# Antibody Fv designs against a lactate/malate dehydrogenase

The target was a lactate/malate family dehydrogenase from Eubacteriales, possibly a single domain of it.

Target sequence: MAIKPRKISIVGSGHVGSHCGFSLITQGVCDELFMIDIDESKSKAQALDLADAVSYLPHKVHIEKGTFSDCKDSDIVVISVADSSEGSLRRQ

Starting Fv, with each chain (H: heavy, L: light) numbered sequentially: VH: QVQLQQPGSELVRPGASVKLSCKASGYVSSFAAIHWVKQRPGQGLEWIGNILAFPGLTNYNEKFKRKATLTVDTSSNTAYMELSSLTSEDSAVYFCTVRGGRYWGQGTSVTVSS VL: DVVMTQTPLSLPVSLGDQASISCRSSQSLLDSNGNTHLHWYLQKPGQSPKLLIYKVSNRFSGVPDRFSGSGSGTDFTLKISRVEAEDLGVYFCSQQLQIPVTFGGGTKLEIK

The predicted pose of the binder on its target:
């Protein structure tokens, strides 16, 4: 039994952030994934698309729209700022 | 909000192929799964398969594996399903749907007529 | 394939009645994360299916609270507390845990 689910938050749910999210779910590196953006309609749409897709991939990940408060409890926070092609990883 | 646009009907001959389109408008991410569902007149629903728009990964119902081919053109936000070697058994309405069935196209009625 | 069995096939009601529709799956629909992948749809004549309930009991946006879902494991129920004219049509349950995605045979809710 795992002591606690591995949780990752992605801040910035644009193109780069969503590709990062997809890579994480396909590699099975987390149990929970939170998509976070100032534009909450964007992060919600991304989370719904990824959640549907993950049902057809080998690793089952719980995916939802998060808020910035979800970063506090995350094992890793990925920061995907502006139109950058890369995010920043931060461990809590 | 997402809208899925499908042509209303297609009339095709037995033995031919038809390529059905499903064009998304509104925000749909590159990672959407697009599902296709068949409904024969007065009958229930059959899942044909889906395609994950990125990277183009497909999952097929074994019953349709030799009948249907799913593709996607991400530049136009359009998913396609090609049905081959058409017979009268293929006459049906074909729907596309995304986000776990939250949004559906209006369906394309395919009629296979000799 | 996971077989989904709906009963009844036809459910005649009077407006204002309670309606209850049963769906049984040939296998458990519970995943390793504790989610049960059983969903309910309504299809009105000439229309596409519309989502009513996802994951057994969660009402989709805009669905009136007279609709409720329940069940676990392999046995599920959709209830309509007071049937209205707009509720008439064919109801389908669906499992989305295993490929192929499968649907129940449908229950036609119609006026007596």
């Amino acid at each position: 039994m795992a002591i606690k689910p591995r949780k990752i938050s992605i801040v910035g749910s644009g193109h780069v952030g969503s590709h990062c999210g997809f890579s994480l779910i396909t590699q099975g590196v987390c149990d929970e994934l939170f998509m976070i953006d100032i534009d909450e309609s964007k992060s919600k749409a991304q989370a719904l698309d990824l959640a549907d897709a993950v049902s057809y991939l080998p690793h089952k990940v719980h995916i939802e729209k998060g808020t910035f408060s979800d970063c506090k409890d995350s094992d890793i926070v990925v920061i995907s700022v502006a139109d950058s092609s890369e995010g920043s990883l931060r461990r809590q | 909000q997402v809208q899925l646009q499908q042509p209303g009907s297609e009339l095709v001959r037995p033995g031919a192929s038809v390529k059905l389109s499903c064009k998304a408008s509104g925000y749909v991410s590159s990672f959407a799964a697009i599902h296709w569902v068949k409904q024969r007149p007065g009958q229930g629903l059959e899942w044909i398969g889906n395609i994950l728009a990125f990277p183009g990964l497909t999952n097929y119902n074994e019953k349709f594996k030799r009948k249907a081919t799913l593709t996607v053109d991400t530049s136009s936000n359009t998913a396609y399903m090609e049905l081959s070697s058409l017979t009268s058994e293929d006459s049906a309405v074909y729907f596309c749907t995304v986000r776990g069935g939250r949004y559906w196209g209006q369906g394309t009625s395919v009629t296979v007529s000799s | 394939d996971v077989v989904m069995t709906q009963t009844p096939l036809s459910l005649p009601v009077s407006l204002g009645d309670q309606a209850s529709i049963s769906c049984r799956s040939s296998q458990s629909l519970l995943d390793s994360n504790g989610n049960t992948h059983l969903h309910w749809y309504l299809q009105k004549p000439g229309q596409s299916p519309k989502l009513l309930i996802y994951k057994v009991s969660n009402r989709f946006s805009g669905v009136p609270d007279r609709f409720s879902g329940s069940g676990s494991g392999t046995d599920f129920t959709l209830k309509i507390s007071r049937v209205e004219a707009e509720d008439l049509g064919v109801y389908f349950c669906s499992q989305q845990l295993q490929i192929p995605v499968t649907f129940g045979g449908g229950t036609k809710l119609e006026i007596k």

All structures were computer models, and every effect on binding was predicted from them rather than measured.

## CDR-H1 and the helical face

Step 1, H:S30→T in CDR-H1, left predicted binding about the same. Serine and threonine both only grazed target H19, so the extra methyl group apparently had little to press against, although H:A32 gained contact with target D49. The starting design remained the baseline.

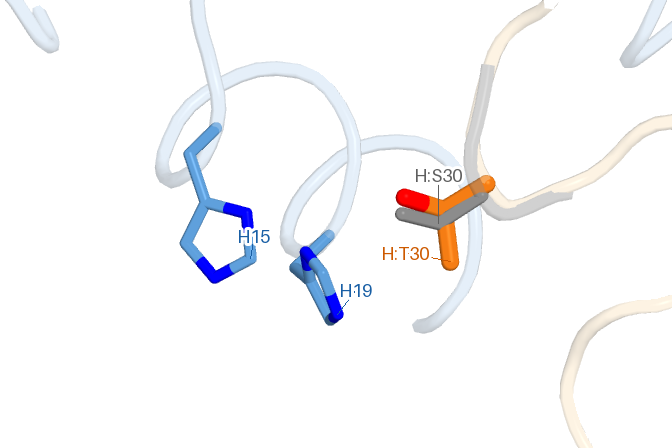
H:S30→T near target H15 and H19, with the old side chain gray, the new one orange and target residues blue. Dashes in these pictures mark polar contacts in a single prediction; the text follows the consensus of the predictions, so the two can differ.

In step 2, H:S29→R was expected to hurt. The serine had sat against target D49, hydrogen-bonding through both backbone and side chain. Arginine reached instead toward S13, G14, S18 and Q46, forming other hydrogen bonds but bringing its positive charge near K42. Losing the grip on D49 and meeting a like charge probably outweighed those gains.

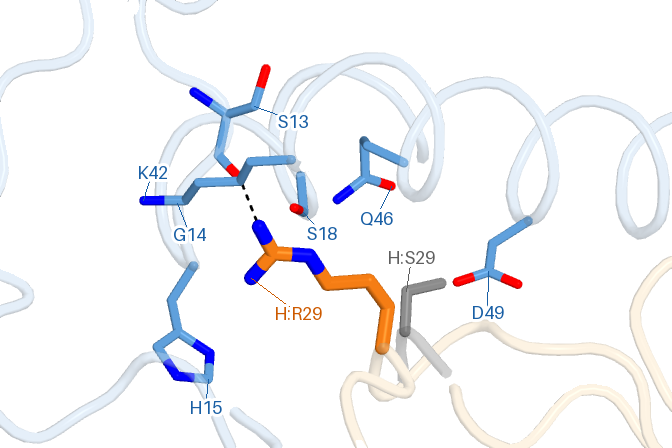
H:S29→R among target S13, S18, K42, Q46 and D49.

Step 3 combined H:F31→H, H:A32→N and, in CDR-H3, H:R99→M, and predicted binding was much weaker. H:F31 had nestled among target S18, H19, F22 and L50, while H:R99 had formed a salt bridge with D49. The variant could not be placed reliably, so the loss could not be traced to any one edit.

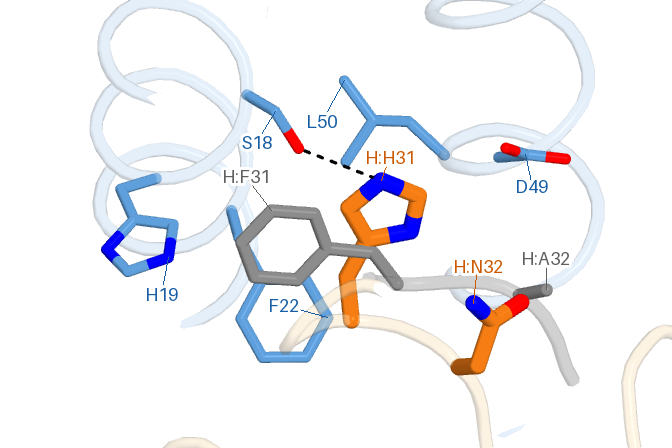
H:F31→H and H:A32→N with target S18, H19, F22, D49 and L50.

## CDR-H2 and the neighboring CDR-H1 contacts

Step 4, H:P55→I in CDR-H2, was predicted to stabilize the complex and became the baseline. Both residues lay against target F22, but isoleucine may have offered the ring a better hydrophobic surface or freed the loop to settle. The pose shifted: H:F54 gained contact with H19 and H:H35 with D52, while L:V101 left Y56.

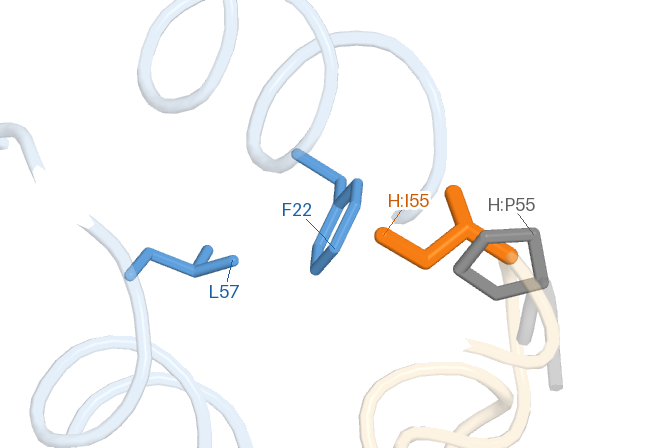
H:P55→I beside target F22 and L57.

Predicted binding weakened in step 5, with H:Y27→G. The tyrosine had rested on target K42 and A45 and hydrogen-bonded to Q46 and the S13 backbone. Glycine made no lasting contact, and the H:R99 salt bridge to D49 also disappeared, suggesting that the ring helped steady the wider interface.

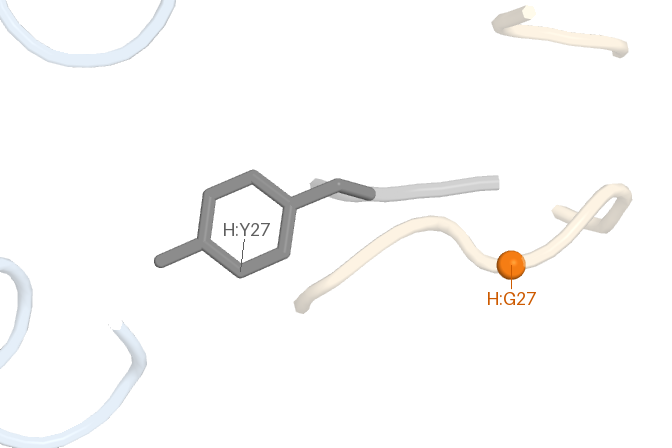
H:Y27→G, with the old binder overlaid on the new pose and no target residue close enough to draw.

Together, H:S29→H, H:F31→S and H:H35→Y in step 6 were expected to hurt badly. The original residues had supplied hydrogen bonds to target D49, packing around F22 and a hydrogen bond to D52, respectively. No trustworthy pose emerged to show which replacement mattered most.

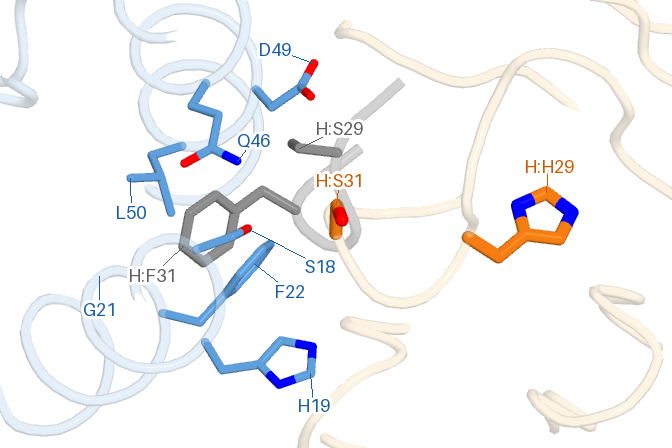
H:F31→S and H:S29→H with target S18, F22, Q46, D49 and L50.

## Around target D52 and Y56

Step 7 made H:N50→Y in CDR-H2, which was predicted to destabilize the complex. Tyrosine met target Y56 as asparagine had, but H:H35 lost its packing with D52 and Y56, and H:L52 lost L57. The larger ring seemed to crowd out its neighbors.

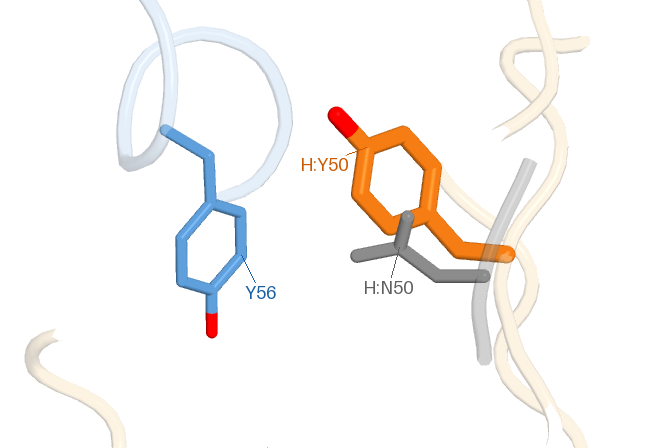
H:N50→Y against target Y56.

With H:A32→G, H:L52→I and H:R102→S in step 8, predicted binding fell sharply. Glycine only brushed the target helix, and isoleucine kept the leucine's contacts with A53 and L57 while adding F22. In CDR-H3, serine gave up the arginine's packing on L48. That was the most visible loss, though the edits were not separated.

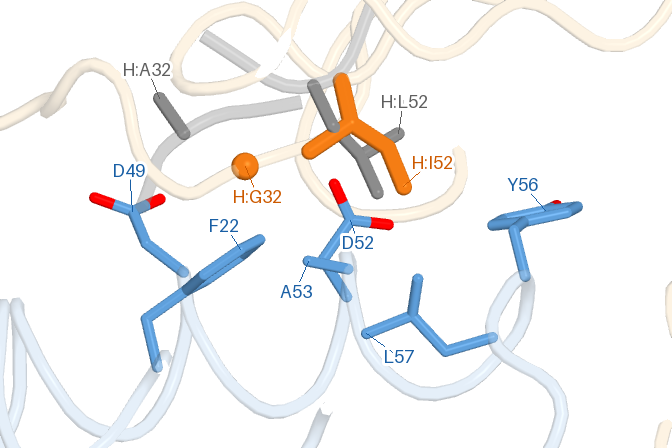
H:L52→I and H:A32→G near target F22, D49, A53 and L57.

H:G100→P in CDR-H3, step 9, was expected to hurt. The glycine backbone had hydrogen-bonded to target D52, whereas proline merely lay against it, and H:H35 lost its packing there too. Proline has no backbone NH to donate, a likely reason for the decline.

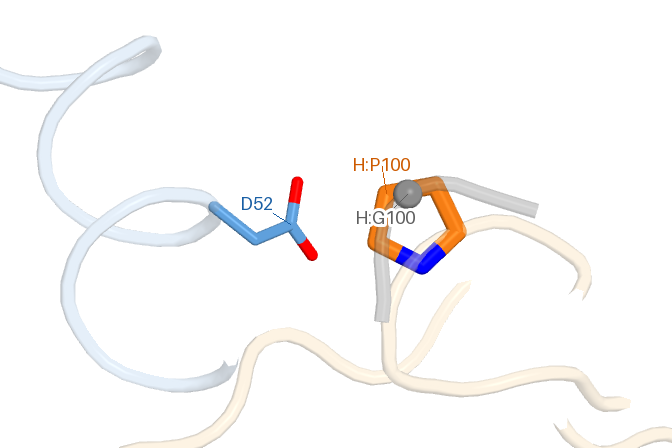
H:G100→P beside target D52.

## From target F22 to the acidic patch

Step 10 brought together H:A32→L, H:A33→V and H:F54→I; predicted binding was stronger, and all were carried into the baseline. H:L32 rested on target D49, which alanine had hardly reached, and H:V33 extended its contact from A53 to D52. H:I54 kept H19 and F22 and added a backbone hydrogen bond to H19, while H:F31 gained M35 and Q46. A snugger fit plausibly explained the benefit, which belonged to the set as a whole.

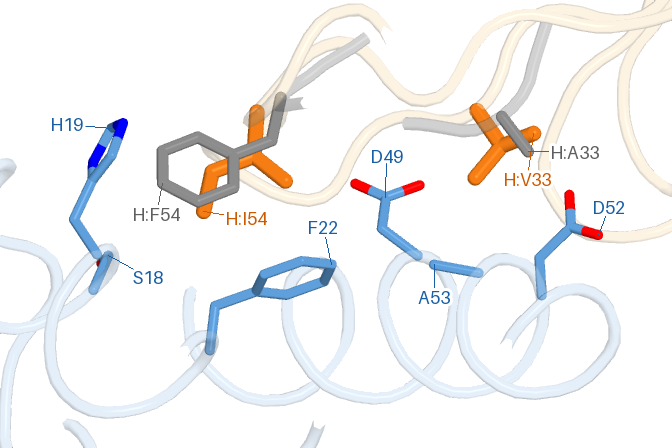
H:F54→I and H:A33→V with target H19, F22, D52 and A53.

In step 11, H:F31→L, H:R99→I and L:I99→M were predicted to destabilize the complex. Leucine abandoned the phenylalanine's broad pocket and only skimmed target D49. H:I99 still touched L48 and D49 but lacked the salt bridge and the backbone hydrogen bond to D52. In CDR-L3, methionine preserved the contact with Y56. H:S29 also lost its bonds to D49, and new hydrogen bonds elsewhere in CDR-H1 apparently did not compensate.

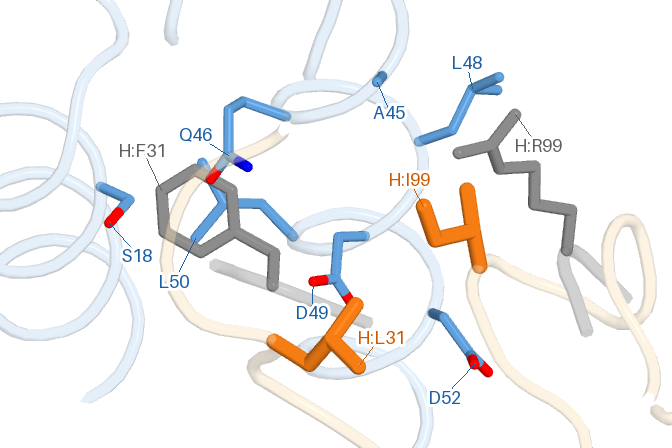
H:R99→I and H:F31→L near target S18, L48, D49, L50 and D52.

Step 12, H:G100→E, was expected to help and entered the baseline. Unlike proline, glutamate retained the backbone hydrogen bond to target D52, and it added packing against that residue. The extra contact may have outweighed the cost of placing one acid near another; the charge itself was not shown to be useful.

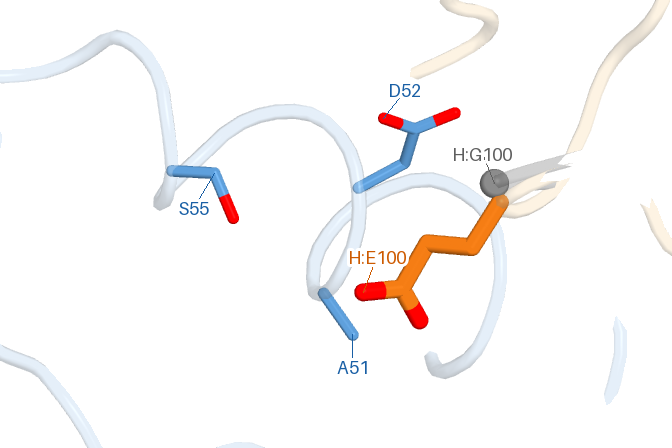
H:G100→E alongside target A51, D52 and S55.

Predicted binding was far weaker after H:V33→M in step 13. Methionine kept the valine's contacts with target D52 and A53 and reached Y56, but H:F31 lost M35, Q46 and D49. The longer side chain probably overfilled a space that had accommodated alanine and valine, unseating the nearby phenylalanine.

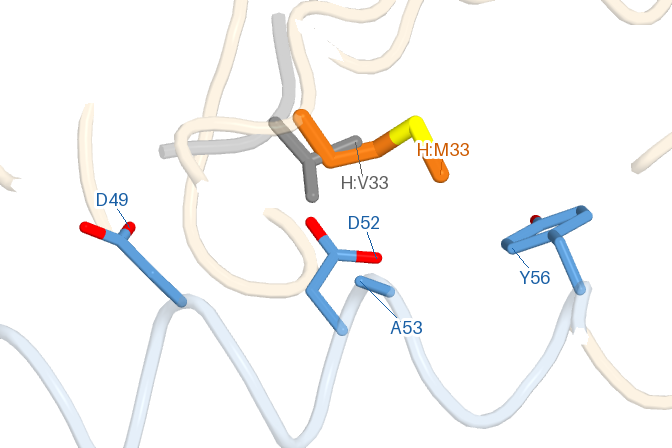
H:V33→M among target D49, D52, A53 and Y56.

## The H:F31 pocket and target L48

Step 14 joined H:S30→P, H:F31→Y and H:R102→F, a combination expected to hurt. Proline gained packing on target S13 and S18, and tyrosine kept the pocket contacts, but H:F102 hardly reached L48. H:S29 lost its packing and backbone bond to D49, and the charge of H:E100 came close to D52. Either the stiffened CDR-H1 or the missing arginine could have contributed.

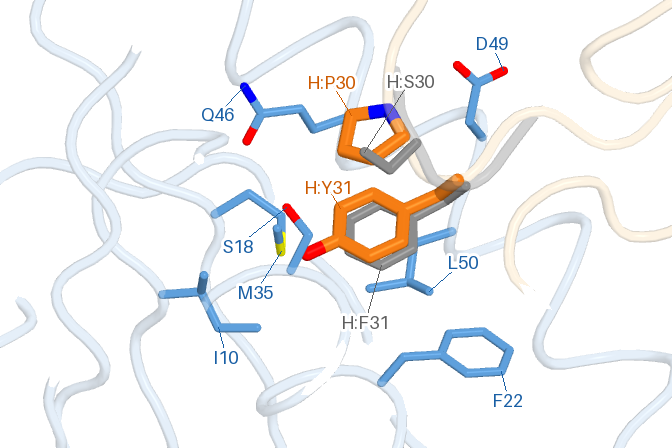
H:F31→Y and H:S30→P with target S18, F22, M35, D49 and L50.

For step 15, H:F31→Y, H:L32→H and H:L52→V were predicted to destabilize the complex severely. The pose moved, leaving H:Y31 without a persistent contact. Position H:32 switched from target D49 to F22, H:V52 kept L57 but lost A53, and H:H35 no longer bonded to D52. Since tyrosine had fitted the pocket in step 14, it seemed unlikely to explain the displacement alone.

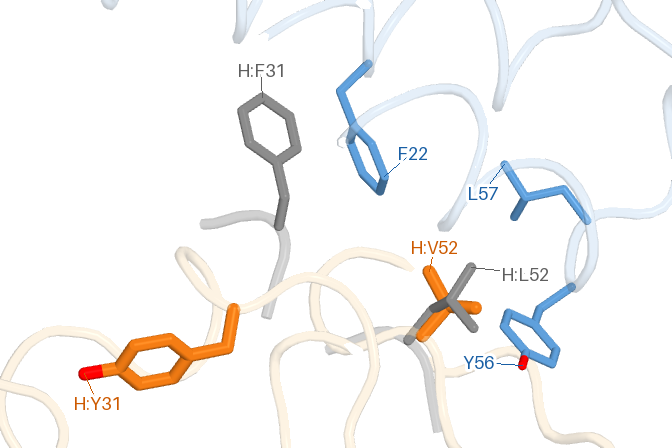
H:F31→Y and H:L52→V near target F22, Y56 and L57, with the old binder overlaid on the new pose.

On its own, H:R102→V in step 16 made predicted binding much weaker. Valine lost the arginine's contact with target L48, H:H35 detached from D52 and H:L32 from D49, and H:E100 again approached the like charge of D52. Arginine's reach probably braced this region, and its positive charge may have offset the nearby acids.

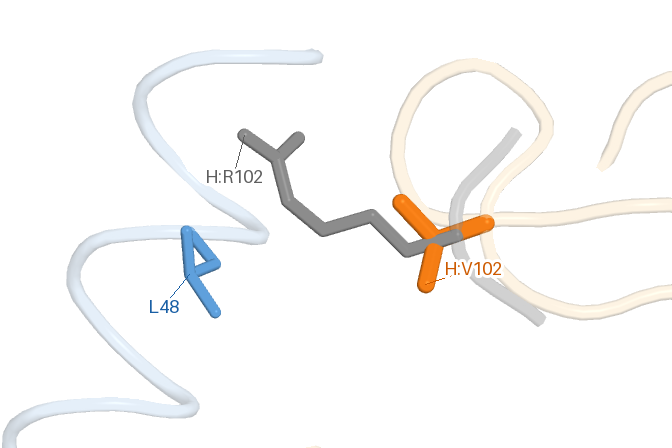
H:R102→V beside target L48.

## What the target wants from a binder

The best design was the baseline from step 12, carrying H:A32→L, H:A33→V, H:F54→I, H:P55→I and H:G100→E. Its modelled interface was confident, and its predicted binding was far stronger than that of the starting Fv.

Final sequences: VH: QVQLQQPGSELVRPGASVKLSCKASGYVSSFLVIHWVKQRPGQGLEWIGNILAIIGLTNYNEKFKRKATLTVDTSSNTAYMELSSLTSEDSAVYFCTVREGRYWGQGTSVTVSS VL: DVVMTQTPLSLPVSLGDQASISCRSSQSLLDSNGNTHLHWYLQKPGQSPKLLIYKVSNRFSGVPDRFSGSGSGTDFTLKISRVEAEDLGVYFCSQQLQIPVTFGGGTKLEIK

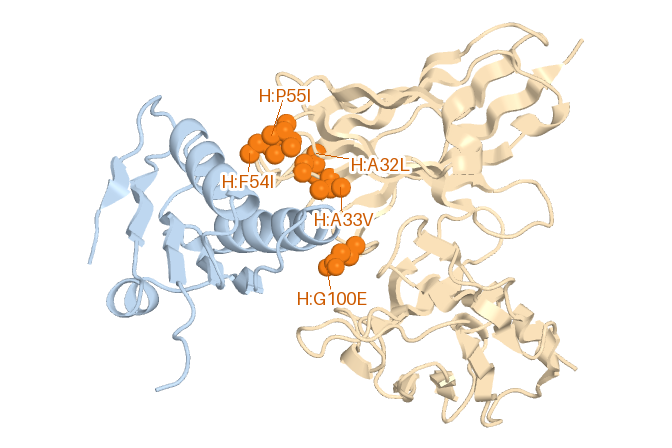
The whole final complex, with the target pale blue, the binder pale orange and side chains that differ from the start as orange spheres.

The predictions favored a heavy-chain grip on the helix bearing target D49 and D52. D49 was served by a small hydrogen-bonding residue at H:29 and the salt bridge from H:R99. D52 was served by H:H35 and the backbones of H:99 and H:100. On the flanks, the models preferred tyrosine at H:27 and the long arginine at H:102 against L48.

Hydrophobic contacts were best closely sized: phenylalanine at H:31 between F22, M35 and L50, isoleucine at H:55 against F22, and the set of H:L32, H:V33 and H:I54. H:N50 and L:I99 lay against Y56, with H:L52 on A53 and L57. Support for H:F31, H:H35, H:L52 and H:R99 came only from contacts and combined edits, while H:30 accepted serine or threonine.

The predictions argued against arginine at H:29, extra bulk at H:50 or beyond valine at H:33, proline at H:100, and stripping back the side chains at H:27 or H:102. New contacts were generally a poor trade when they loosened the hold on D49 and D52 or disturbed H:F31.